The target was 5-hydroxyisourate hydrolase from Paenibacillaceae: MSGRLTTHVLDLSRGIPATGLTLQLWKLTDGISKLLCEEVTNNDGRLNAPLLEGREMEAGCYELLFMVGDYYRRADAKASADTQREMSFFLEQIPIRFHIESSMQHYHVPLLVAPGGYSTYRGS

The starting design was a 64-residue helical minibinder: SSRKEELDALFEVLIELLKNAGKKSAFEAVANFMKGDETMKKAFLEYAKKNPSKYVERIVRYLQ

Modelled complex:
Amino acid sequence: MSGRLTTHVLDLSRGIPATGLTLQLWKLTDGISKLLCEEVTNNDGRLNAPLLEGREMEAGCYELLFMVGDYYRRADAKASADTQREMSFFLEQIPIRFHIESSMQHYHVPLLVAPGGYSTYRGS
Amino acid sequence: SSRKEELDALFEVLIELLKNAGKKSAFEAVANFMKGDETMKKAFLEYAKKNPSKYVERIVRYLQ
Repeated sequence: MSGRLTTHVLDLSRGIPATGLTLQLWKLTDGISKLLCEEVTNNDGRLNAPLLEGREMEAGCYELLFMVGDYYRRADAKASADTQREMSFFLEQIPIRFHIESSMQHYHVPLLVAPGGYSTYRGS
Repeated sequence: SSRKEELDALFEVLIELLKNAGKKSAFEAVANFMKGDETMKKAFLEYAKKNPSKYVERIVRYLQ
């Protein structure tokens, strides 16, 4: 049975799953980066389908890129019309590079994020 | 280093992020996050026994 690649994003500053956060999956081969997909988190801060599964599940070097700045700006805009939309954030994009060593294993790569820091780990 | 040592380091960073966020609902959200990963939940409960604090206990309470 093939493994899967999944993620889950938690917005620590609001204490909720990060809904509507854009992320990209890249594969890195011999110094070349290839965009595999771009996805948006659902109401649970997850994706509706795994990032990789079945035949797409291949060993290699990958990078998840989380567009947290755009997420924060979008959330602030809904809160107030007077909010400064051009504000830059300490963390604008969060890259997480990792290896998939076995196409048969499950890889869960979550993001726990606040404006001043983040954490990731290999889940089970 | 062992997986347990890695997870303990992760939990220390996580608690610091939660303290700095200053939002009560973040602790419940983290606990719900852990409920979806039984290995992570078990590791955190072990960490909590060794590292008691009001912040850690709040997460434990939501884990039931």

The target site comprised strand residues H8, V9, L10, G15, H108, L111, L112, A114 and G117–S119, and loop residues L12–R14, R46, P110 and T120–S124. Nothing was measured in the laboratory; all structures and outcomes were computed. The starting design could not be placed reliably on the target.

## Mutant 1: L17→P

Relative to the starting design, L17→P gave an equivalent predicted binder. Neither had a dependable pose, so contacts offered no explanation. Proline would be expected to disturb helix 1, but there may have been little interface to lose.

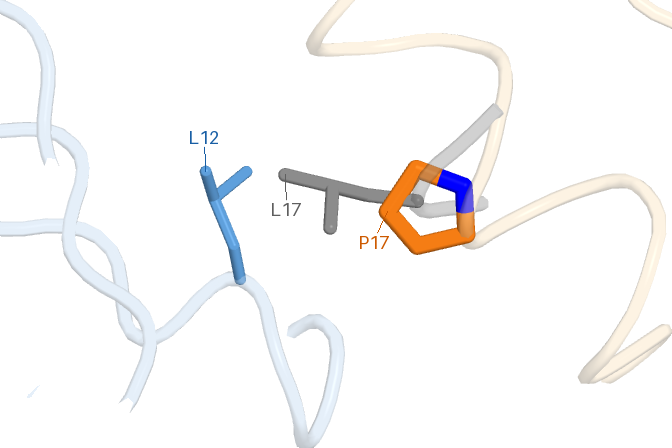
L17→P near target L12, with the old binder laid onto the new pose (old side chain gray, new orange, target residues blue). Only one of the repeated predictions is pictured each time, with dashes for its possible hydrogen bonds; a bond that most other predictions lack is treated as absent in the text.

## Mutant 2: L17→I

L17→I was assessed, and the binder was predicted to perform like the starting design. This conservative exchange in helix 1 left the binding position uncertain, and leucine was retained.

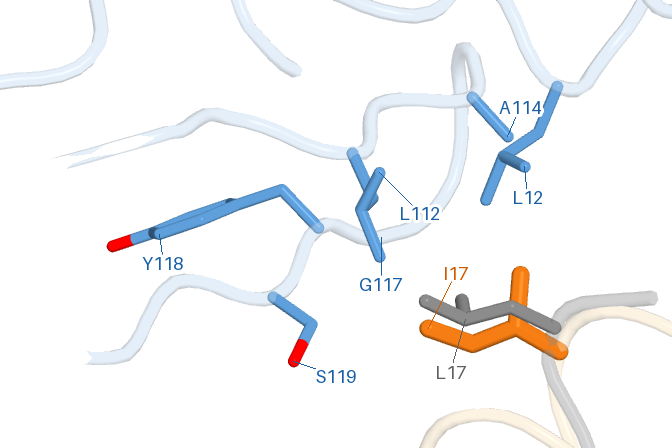
L17→I with target L12, L112, A114 and G117–S119.

## Mutant 3: L7→Y and A29→G

In the L7→Y, A29→G mutant, the predicted interaction was greatly strengthened. A defined pose emerged, with Y7 of helix 1 against target Y121 and G29 of helix 2 grazing target L10 and G15. Removing a methyl group may have let helix 2 approach the target, although this mutant alone could not separate the mutations. Both were carried forward.

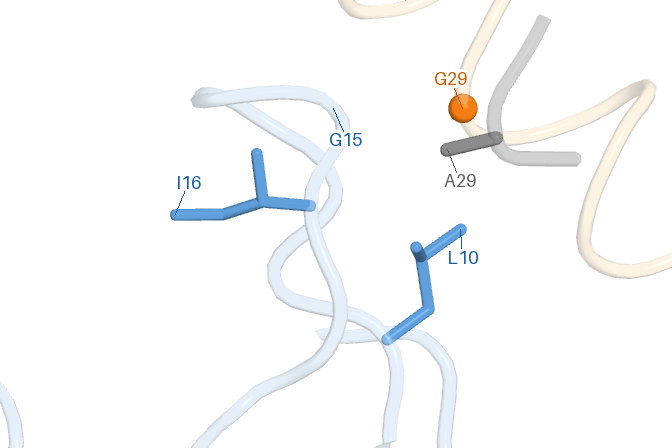
A29→G with target L10, G15 and I16.

## Mutant 4: L17→I

Relative to the best design so far, L17→I made a poorer predicted binder. Binder L17 had rested against target L12, G117 and Y118, whereas isoleucine missed G117. With a pose established, leucine's shape appeared to matter as well as its hydrophobicity.

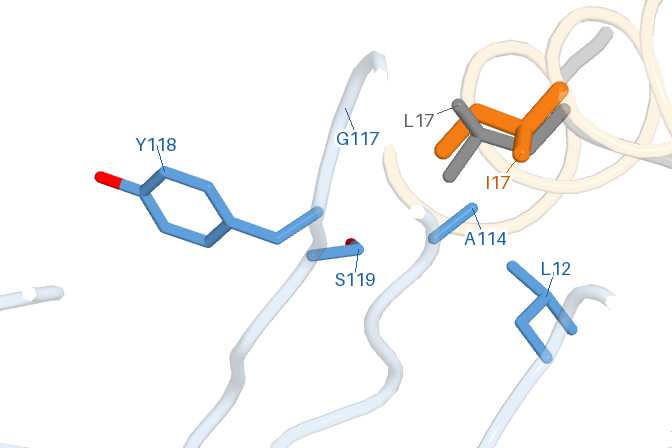
L17→I with target L12, A114 and G117–S119.

## Mutant 5: T39→D

With T39→D, the binder was predicted to outperform the best design so far. In helix 3, threonine's hydrogen bond to target S124 gave way to aspartate packing against that residue, and binder L18 lost contact with target L12. These changes did not readily explain the gain. D39 was kept.

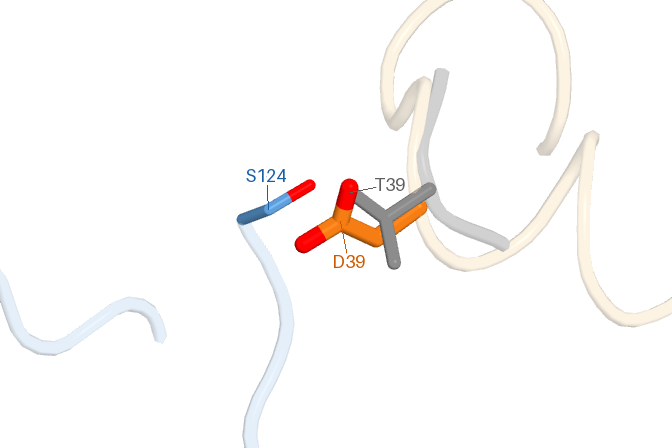
T39→D beside target S124.

## Mutant 6: K41→L

In the K41→L mutant, the modelled interaction was strengthened. Neither side chain at this helix 3 position touched the target consistently, so the effect was presumably indirect, perhaps through a steadier helix. L41 was carried forward.

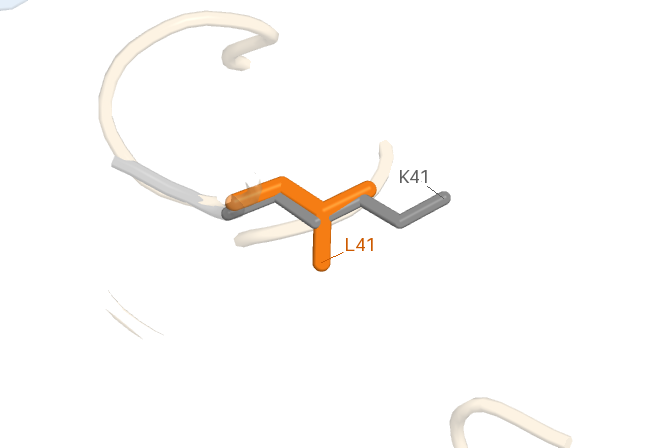
K41→L, with no target residue near enough to be drawn.

## Mutant 7: V13→R

Compared with the best design so far, V13→R made a better predicted binder. Valine in helix 1 had only brushed target S119, while arginine hydrogen-bonded to it and to the backbone of target T120. A long hydrogen-bond donor probably suited this polar edge, and R13 was kept.

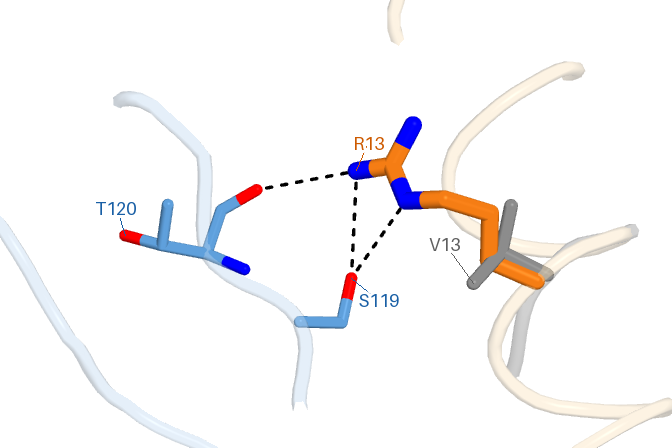
V13→R with target S119 and T120.

## Mutant 8: L10→A

The L10→A binder was predicted to underperform the best design so far. Alanine in helix 1 still met target Y121 and added a backbone hydrogen bond to target S119, while binder Y7 engaged target Y121 and R122. However, binder R13 lost target S119, binder F33 lost target Y121, and binder R3 approached the like-charged target R122. Leucine's bulk may have kept these neighbors aligned.

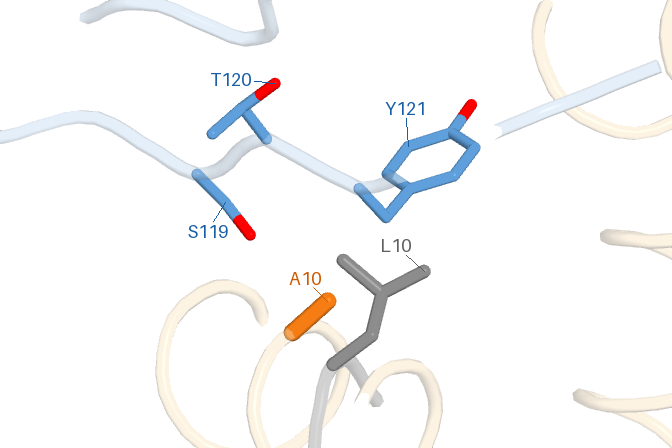
Binder L10→A with target S119, T120 and Y121.

## Mutant 9: M40→F

In the M40→F mutant, the computed interaction was greatly weakened. Either side chain lay against target Y121 from helix 3, but with phenylalanine, binder R13 lost its hydrogen bonds and binder L14 left target L112. The rigid ring probably displaced an interface that flexible methionine had accommodated.

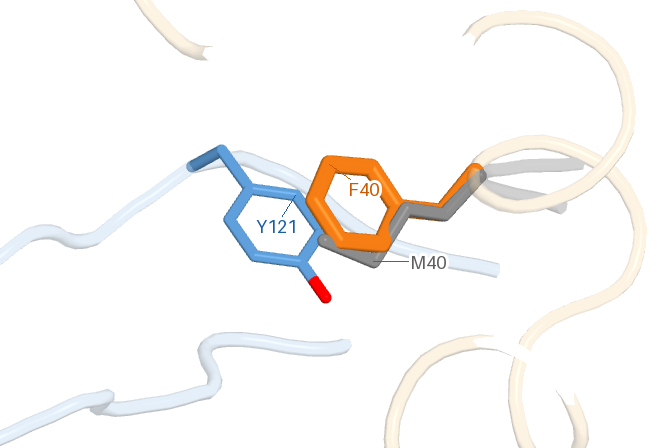
M40→F beside target Y121.

## Mutant 10: F33→Y

Relative to the best design so far, F33→Y gave a poorer predicted binder. F33 of helix 2 had nestled among target H8, L10, P110, L112 and Y121. Tyrosine hydrogen-bonded to Y121 but lost P110, and the bonds from binder R13 to target T120 and binder G36 to target R46 disappeared. The largely nonpolar pocket seemed to have little room for a hydroxyl.

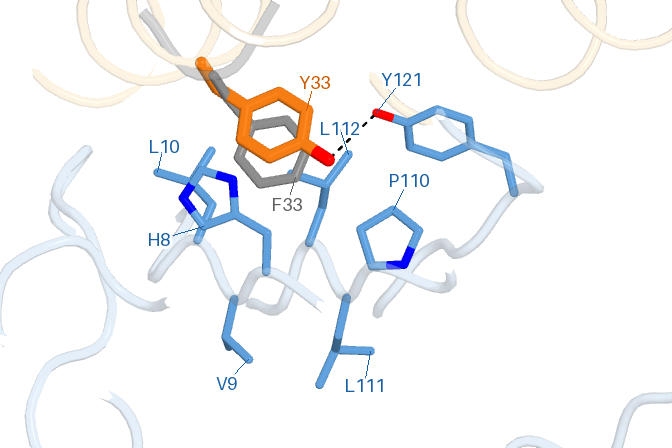
F33→Y among target H8–L10, P110–L112 and Y121.

## Mutant 11: S25→T

S25→T was assessed, and the binder was predicted to fall far below the best design so far. Serine in helix 2 had hydrogen-bonded to the backbone of target R14; in a shifted pose, threonine lay against target Y121. Binder R13, L17 and G36 lost contacts with target T120, Y118 and R46, respectively. Branching next to the backbone may have been hard to accommodate here.

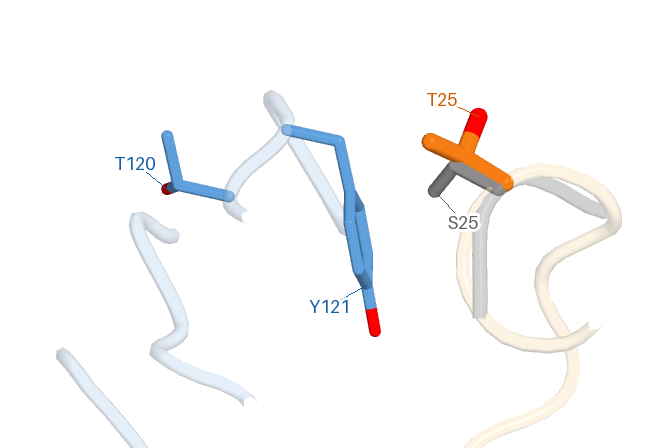
S25→T with target T120 and Y121, the old binder laid onto the new pose.

## Mutant 12: S25→Q

In the S25→Q mutant, the predicted interaction was preserved. Glutamine only skimmed target R14 and G15, without serine's hydrogen bond. That bond therefore appeared dispensable, pointing to shape as threonine's likely problem. S25 was retained.

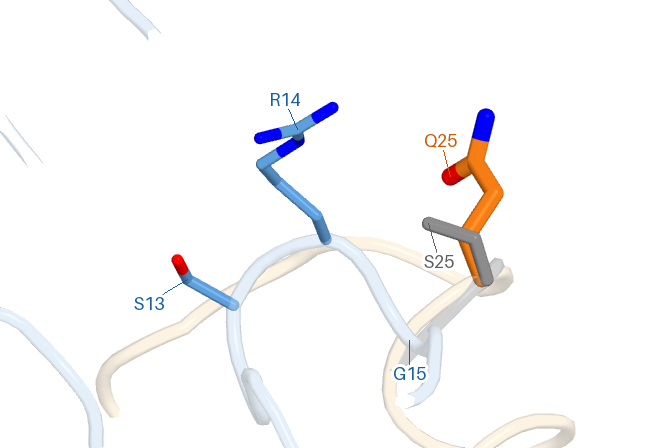
S25→Q with target S13, R14 and G15.

## Mutant 13: Y7→E and L10→Y

Against the best design so far, Y7→E with L10→Y made a much poorer predicted binder. Binder Y7 had lightly touched target Y121 and R122, and glutamate grazed only Y121. Binder Y10 reached target T120 as well as Y121, and binder F33 gained target V9, but binder R13 lost its hydrogen bonds. The new ring may have crowded R13, though neither mutation was tested alone.

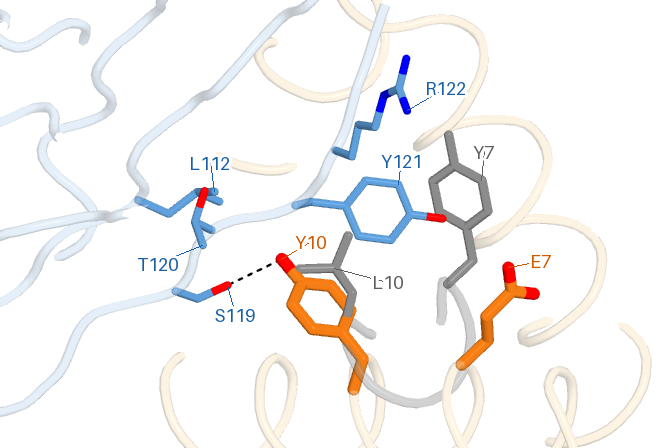
Binder L10→Y and Y7→E with target L112 and S119–R122.

## Mutant 14: G29→A

With G29→A, the binder was predicted to underperform the best design so far by a wide margin. Alanine pressed against target L10 and G15, which glycine had only grazed. Binder L14 gained target L12, but binder G36 lost its bond to target R46. This reversion isolated glycine's importance and suggested that even a methyl group propped helix 2 away from the target.

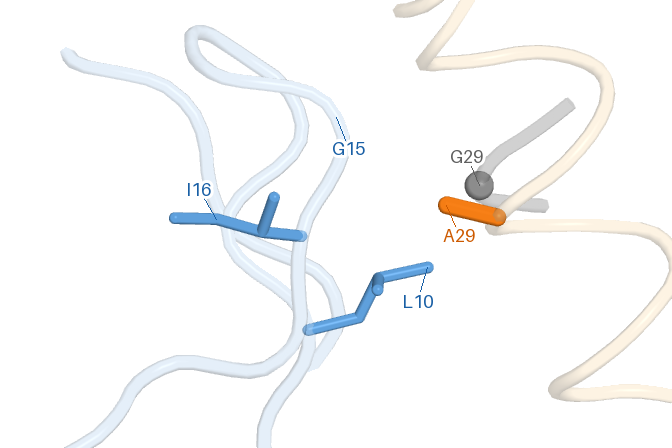
G29→A with target L10, G15 and I16.

## Mutant 15: A21→I

In the A21→I mutant, the modelled interaction was strengthened. Alanine, late in helix 1, had scarcely reached target L12, whereas isoleucine packed against target L12 and S13. It plausibly extended the hydrophobic patch formed by binder L17, a helical turn away. I21 was carried forward.

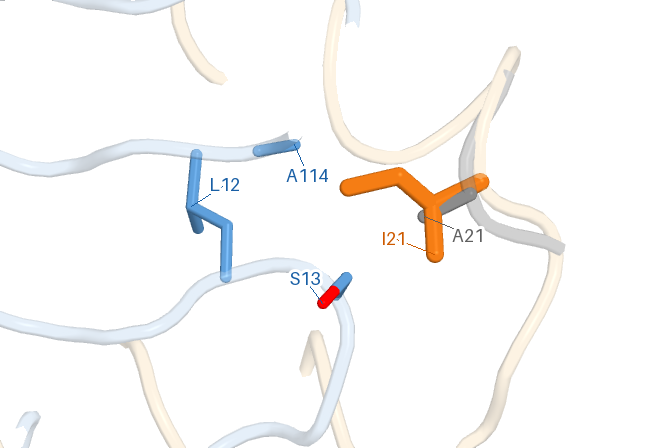
A21→I with target L12, S13 and A114.

## Mutant 16: G29→Y

Relative to the best design so far, G29→Y made a far poorer predicted binder. Unlike glycine, tyrosine spread over target L10, L12, G15 and I16 and hydrogen-bonded to the I16 backbone. Yet binder F33, G36 and D37 lost contacts with target P110, R46 and G123, respectively. As with alanine, local gains apparently came at the cost of seating helix 2.

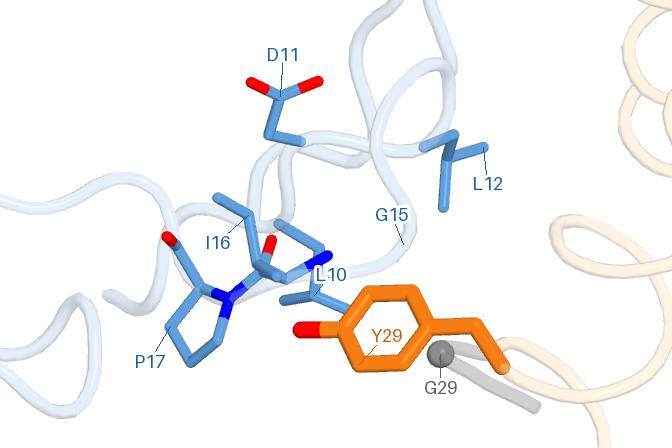
G29→Y with target L10–L12 and G15–P17.

## Mutant 17: L10→N and I21→Y

The binder carrying L10→N and I21→Y was predicted to perform far worse than the best design so far. Binder N10 kept target Y121 and hydrogen-bonded to target S119. Binder R13 traded target S119 and T120 for the Y118 backbone, and binder F33 lost target Y121. Binder Y21 packed against target A114 and G116, hydrogen-bonding to S13 and G116, while binder L14 and L18 took over target L12. The rearrangement could not be assigned to either mutation alone.

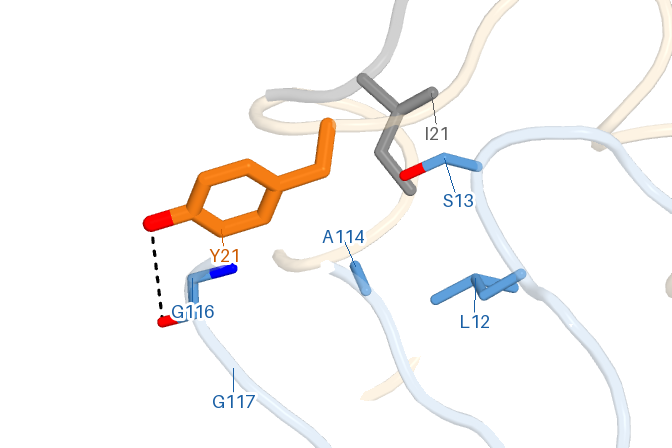
I21→Y with target L12, S13, A114, G116 and G117.

## Mutant 18: R13→N and D37→N

In the R13→N, D37→N mutant, the computed interaction was preserved. Binder N13 still bonded to target S119 but exchanged the T120 backbone for that of Y118. In the binder loop, D37 had engaged target Y121, G123 and S124, whereas N37 hydrogen-bonded to target H8 and H108. Binder Y7 and L14 gained packing, and binder D39 switched to a side-chain bond with target S124. New contacts may have offset those lost; neither mutation was kept.

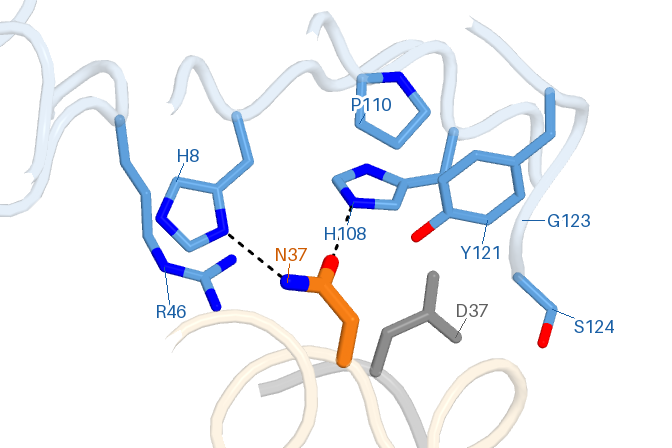
D37→N with target H8, R46, H108, P110, Y121, G123 and S124.

## Final design and site preferences

The best design overall was mutant 15, combining L7→Y, V13→R, A21→I, A29→G, T39→D and K41→L. It had a confidently modelled interface and was predicted to bind far better than the starting design.

Its sequence was: SSRKEEYDALFERLIELLKNIGKKSAFEGVANFMKGDEDMLKAFLEYAKKNPSKYVERIVRYLQ

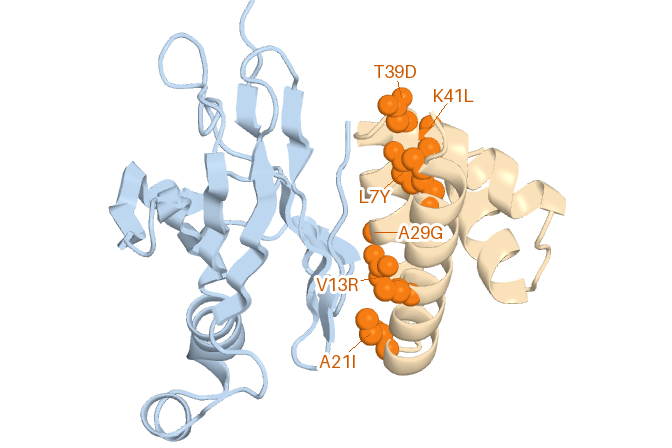
The final complex, with the target pale blue, the binder pale orange and side chains differing from the start as orange spheres.

The predictions favored a closely fitted hydrophobic center: binder F33 in the pocket of target H8, L10, P110, L112 and Y121, with binder L10 and M40 also against Y121. Aliphatic residues continued along helix 1, with L14 on target L112, and L17 and I21 on target L12. At binder position 29, glycine was strongly preferred.

Around this center, the predictions favored polar groups, notably a side chain at binder position 13 able to hydrogen-bond to target S119. Binder R3 and K23 bonded to the target backbone at R122 and S13, the backbone of binder G36 to target R46, and binder D37 and D39 to target S124. Leucine was preferred to lysine at binder position 41 despite making no steady contact.

On the binder, the predictions argued against added bulk at 29, threonine at 25, isoleucine at 17, a hydroxyl on F33, phenylalanine at 40 and alanine at 10. Extra local contacts were generally a poor trade when they displaced hydrogen bonds elsewhere.